The starting design is a 63-residue helical minibinder directed at an ADF-H domain-containing protein from Sordariaceae. How it sits on this target is uncertain, because modelling finds no placement that can be trusted. All structures and outcomes described here are computed, not measured.

Target sequence: MSLSTPEILTAYDAVRSDKSPINWLLLGNATPTSQQLTLKATGEGGIPELIKHLNPTEVAYAYVRVQYANDAESVRVKFALIIWIGEQTRVMRKARVSIESGEVKKVLAHHSVTVDAGEVRDIDEEEIVKRARKAGGADYNGGRG

Starting binder sequence: SSEEDEEEKRKILKGMYMVAEEYREVMKNGDGEEAEEEKEELKELYAELMRKLREVEARMAAQ

Each variant is made from the best design so far and compared with it. The first carries L45M in the binder's second helix, where Leu45, like the rest of the unplaced binder, has no assignable contacts. With L45M in place, predicted binding stays about level. The more flexible hydrophobic side chain leaves the placement unresolved, and Leu45 is retained.

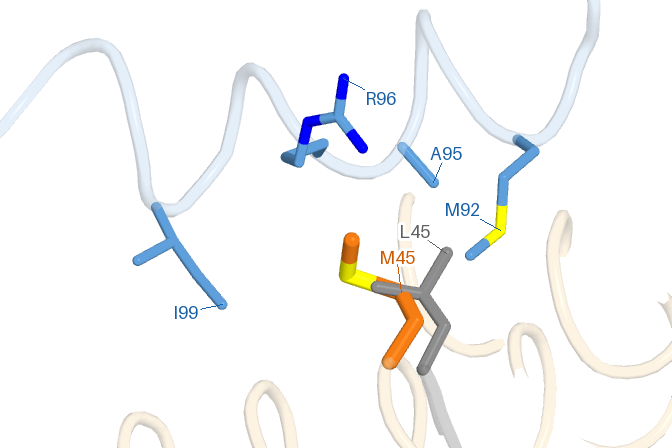
L45M is shown with the old side chain in gray, the new one in orange, and target Met92, Ala95, Arg96 and Ile99 in blue. Only one of the repeated predictions is pictured each time, with dashes for its possible hydrogen bonds; some don't hold up in repeat predictions, and the text doesn't count them.

G15F puts an aromatic ring in the binder's first helix, where Gly15 has no side chain. The predicted change in binding is a decrease. No dependable pose emerges, though one possibility is that the ring needs more room than is available.

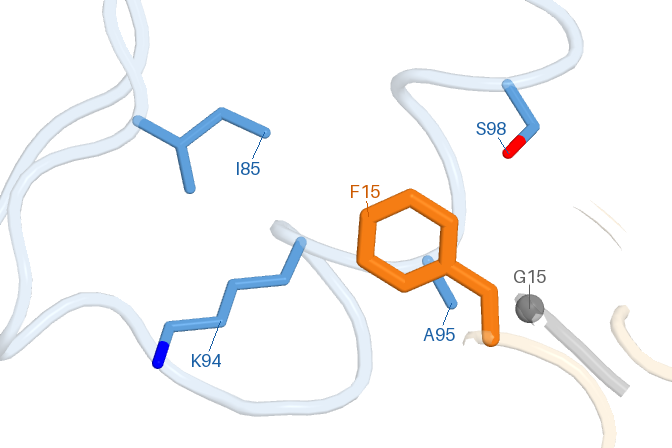
G15F is shown with target Ile85, Lys94, Ala95 and Ser98.

L49K exchanges a hydrophobic leucine in the second helix for a positively charged lysine. If it is introduced, binding is expected to weaken. The binder remains unplaced, so the loss of a useful nonpolar surface is only a tentative explanation.

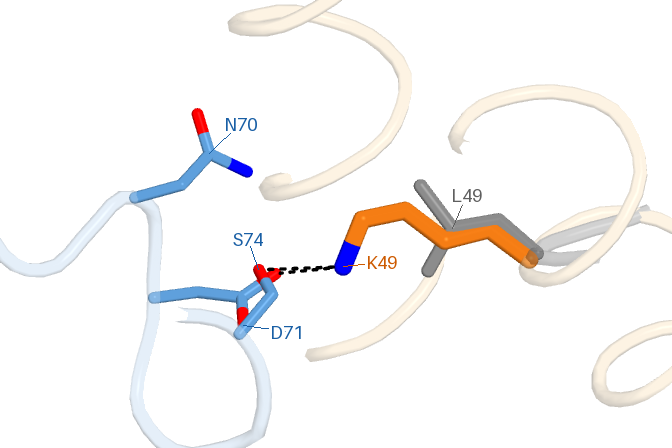
L49K is shown with target Asn70, Asp71 and Ser74, the old binder being laid onto the new pose.

G15V returns to binder Gly15 with a small, branched side chain. The prediction here is that binding goes down, again without a reliable pose. Since both valine and phenylalanine do worse than glycine, this position may have little tolerance for added bulk.

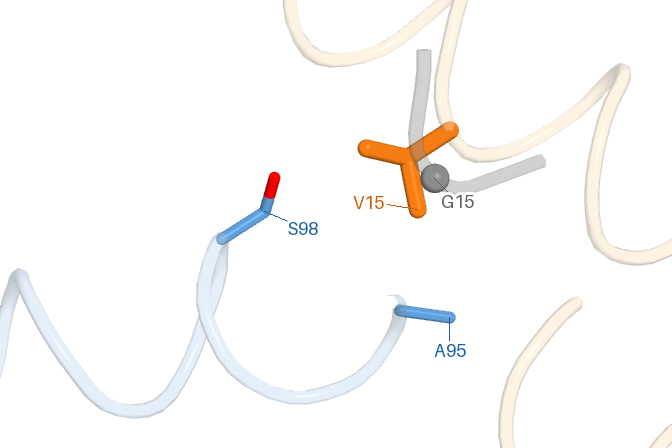
G15V is shown with target Ala95 and Ser98.

M18F replaces the flexible Met18 of the first helix with a rigid aromatic residue. Given this mutation, the binder is predicted to bind less well. There are no trustworthy contacts to explain why.

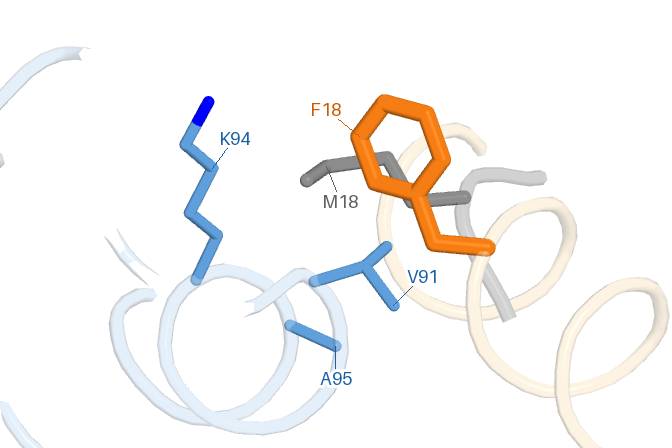
M18F is shown with target Val91, Lys94 and Ala95.

E41W trades the acidic Glu41 of the second helix for a bulky tryptophan. With E41W in place, predicted binding falls. The pose stays uncertain, so simply adding hydrophobic area here does not appear to anchor the binder.

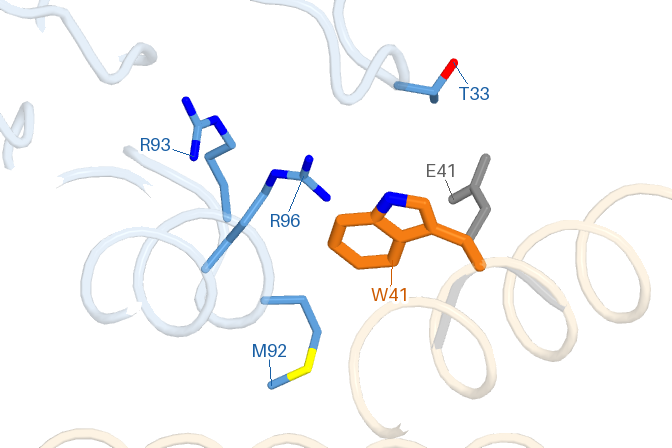
E41W is shown with target Thr33, Met92, Arg93 and Arg96, the old binder being laid onto the new pose.

L49W tries the same large ring in place of binder Leu49. The computed effect is a decrease in binding, with the placement still unsettled. Tryptophan is largely nonpolar yet loses ground as lysine does, which suggests that size or shape also matters here.

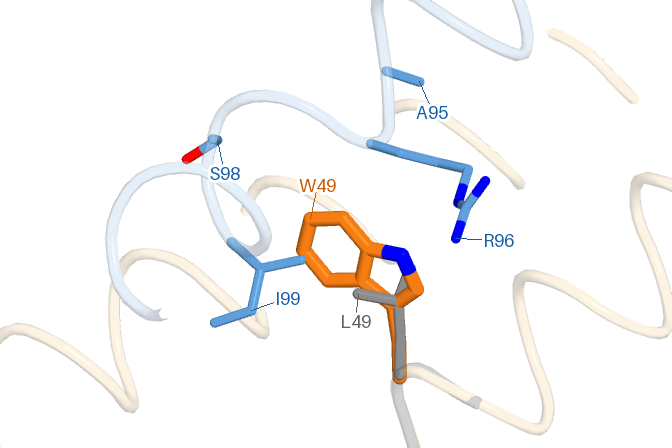
L49W is shown with target Ala95, Arg96, Ser98 and Ile99, the old binder being laid onto the new pose.

M18L changes binder Met18 to a branched residue of similar volume. If it is introduced, binding is expected to stay about the same. Leucine seems an acceptable substitute, but it brings no clear pose and is not carried forward.

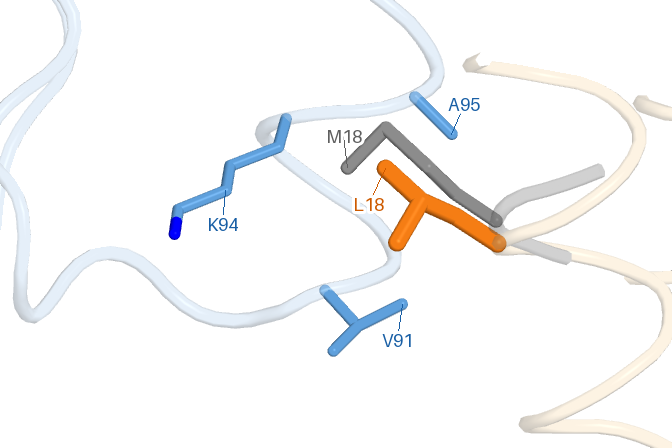
M18L is shown with target Val91, Lys94 and Ala95.

M18I tests leucine's isomer at the same position. This time the prediction is that binding goes down. Without a settled pose the reason is speculative, but methionine and leucine may adapt better here than a ring or a side chain that branches next to the backbone.

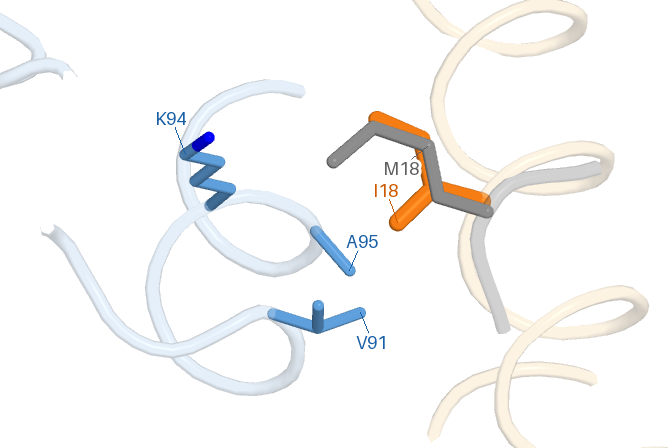
M18I is shown with target Val91, Lys94 and Ala95.

E48N replaces Glu48 in the second helix with a shorter, neutral amide. A binder given this mutation is predicted to bind worse. The charge or reach of glutamate may be useful, although neither design is placed well enough to show a partner.

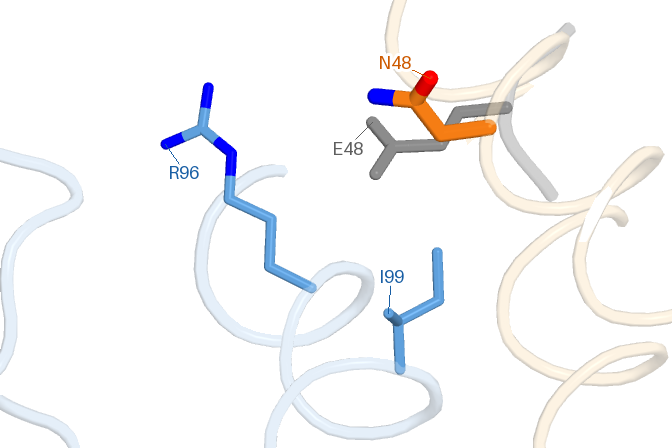
E48N is shown with target Arg96 and Ile99.

L49I, still made from the starting design, keeps the size and hydrophobicity of binder Leu49 but moves its branch point toward the backbone. With L49I in place, predicted binding rises sharply, and this variant becomes the best design so far. The binder now takes a well-defined position against a helical part of the target, with its Ile49 resting on target Ile99. Since leucine, lysine and tryptophan give no such pose, the likely reason is a close match of nonpolar shapes, although one contact may not explain so large a gain.

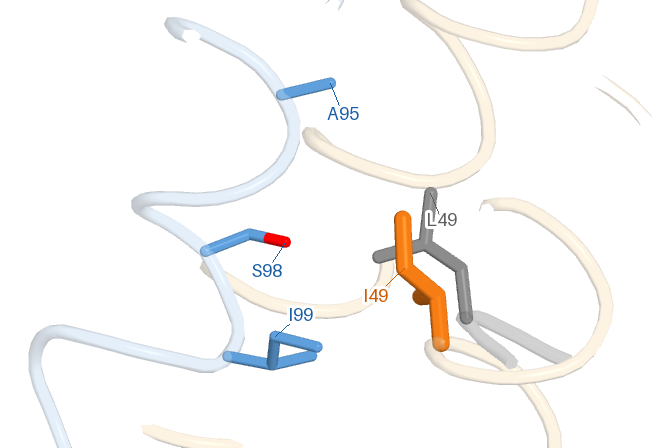
L49I is shown with target Ala95, Ser98 and Ile99.

E48Y is made on this new background, in which binder Glu48 forms a salt bridge with target Arg96 and lies against target Ile99. The predicted change is a large decrease in binding. The defined pose disappears, and the mutation is discarded. Neither tyrosine nor the earlier asparagine offers a negative charge to the arginine, so the salt bridge probably helps hold the binder in register.

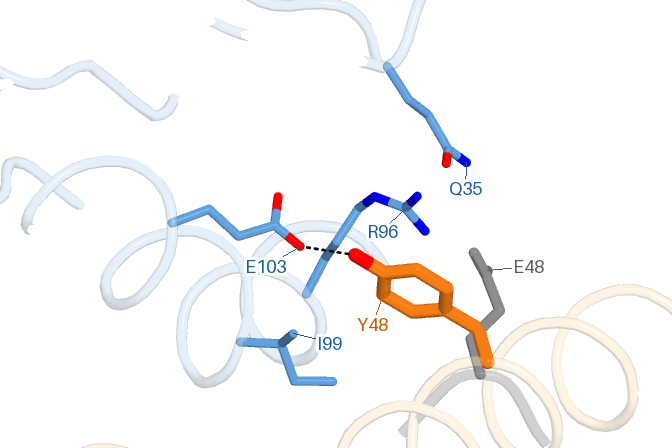
E48Y is shown with target Gln35, Arg96, Ile99 and Glu103.

L42D puts a short, acidic side chain in the second helix, where Leu42 contacts target Met92. If it is introduced, binding is expected to weaken greatly. The binder can no longer be placed reliably, so Leu42 stays. A carboxylate is costly to remove from water and a poor partner for methionine, and aspartate may also destabilize the helix.

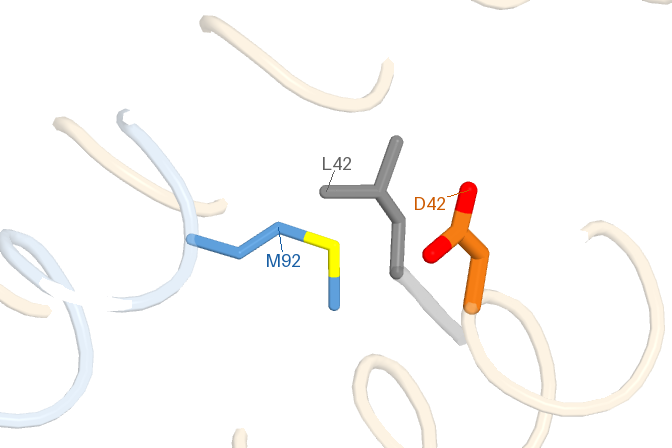
L42D is shown with target Met92, the variant being laid onto the earlier design's pose.

I12L alters the first helix, where Ile12 only grazes target Ser98. The prediction is that binding goes up, and I12L joins L49I in the best design so far. Leu12 sits against both Ser98 and Ile99 of the target, although binder Lys52 loses its contact with Ile99. Leucine carries its bulk farther from the backbone, which probably helps it reach the target surface. The opposite swap is favored at position 49, so the choice between these isomers appears to depend on local geometry.

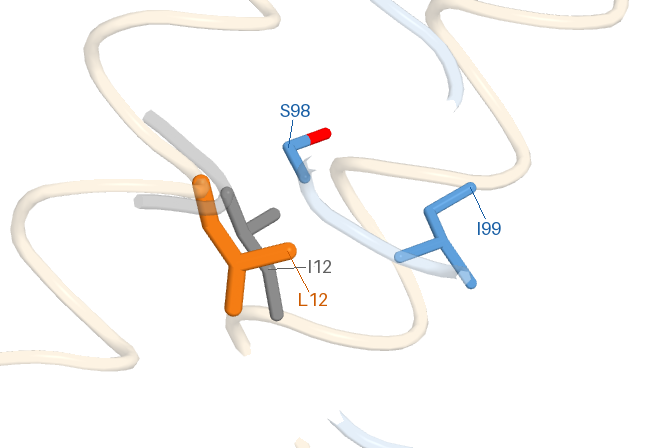
I12L is shown with target Ser98 and Ile99.

M27S places a small polar residue late in the first helix, where Met27 has no lasting contact with the target. Given this mutation, the binder is predicted to bind much as before. Ser27 finds no consistent partner either, as expected of a position outside the interface, and Met27 is kept.

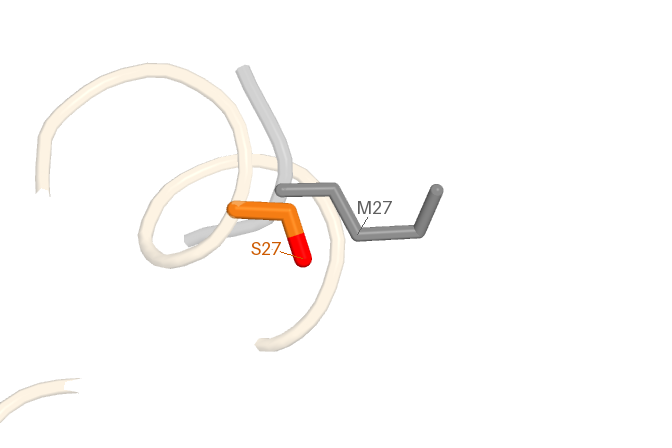
M27S is shown with no target residue near enough to be drawn.

E41N removes the charge from binder Glu41, which leans on target Met92. With E41N in place, predicted binding stays about level. Asn41 touches the same methionine, suggesting that this contact needs no charge. The earlier loss with tryptophan, on a different background, may instead reflect bulk. Glu41 is retained.

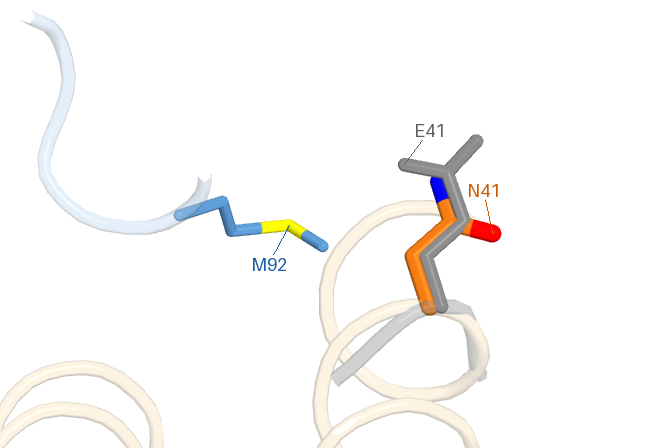
E41N is shown with target Met92.

K11R changes Lys11 in the first helix, which forms a salt bridge with target Asp116 while lying near the like charge of target Lys105. The computed effect is an increase in binding, and the mutation is kept. Arg11 has the same two neighbors, while elsewhere binder Leu45 gains a contact with target Ala95 and binder Met18 loses one with target Val91. Arginine's broad guanidinium group may pair better with the aspartate and shift the binder slightly, but the contacts alone do not establish the cause.

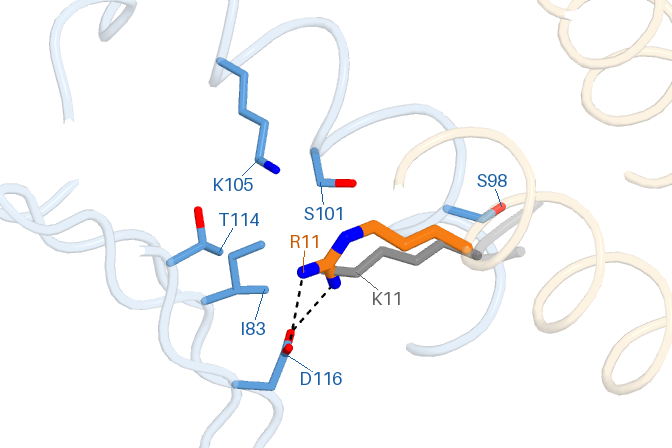
K11R is shown with target Ile83, Ser98, Ser101, Lys105, Thr114 and Asp116.

The best design overall combines L49I, I12L and K11R. It has a confidently modelled interface and is predicted to bind far better than the starting design.

Final binder sequence: SSEEDEEEKRRLLKGMYMVAEEYREVMKNGDGEEAEEEKEELKELYAEIMRKLREVEARMAAQ

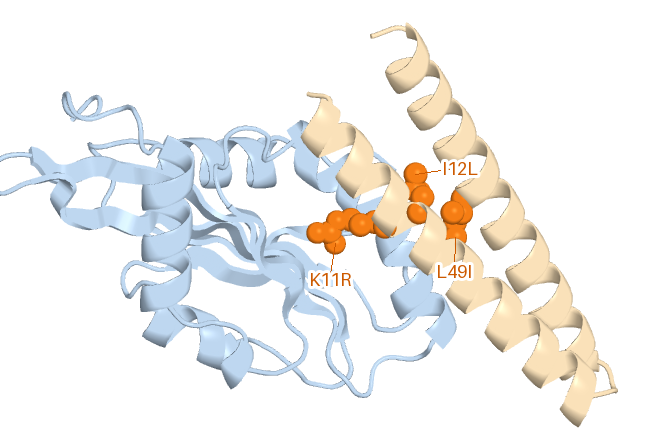
The final complex is shown with the target in pale blue, the binder in pale orange, and the side chains changed by K11R, I12L and L49I as orange spheres.

Against this target, the predictions favor a binder that covers the helical surface from Val91 to Ile99 with medium-sized nonpolar side chains. Target Ile99 is best met by isoleucine at binder position 49 and by leucine at position 12, which also covers target Ser98. Binder Leu42 lies on target Met92, binder Leu45 on target Ala95 and Arg96, and binder Met18 on target Lys94 and Ala95. Binder Glu22 and Glu41 add contacts with target Val91 and Met92, respectively.

Around this patch, the predictions favor complementary charges: glutamate at binder position 48 for target Arg96, and arginine at position 11 for target Asp116. Binder Glu7 and Lys52 also pair with target Lys105 and Glu103, respectively, although each lies near a like charge and neither is tested by mutation.

The changes most strongly disfavored are aspartate at binder position 42 and tyrosine at 48. Less certain evidence, from variants without a settled pose, argues against asparagine at 48, added bulk at 15, phenylalanine or isoleucine at 18, tryptophan at 41, and lysine or tryptophan at 49.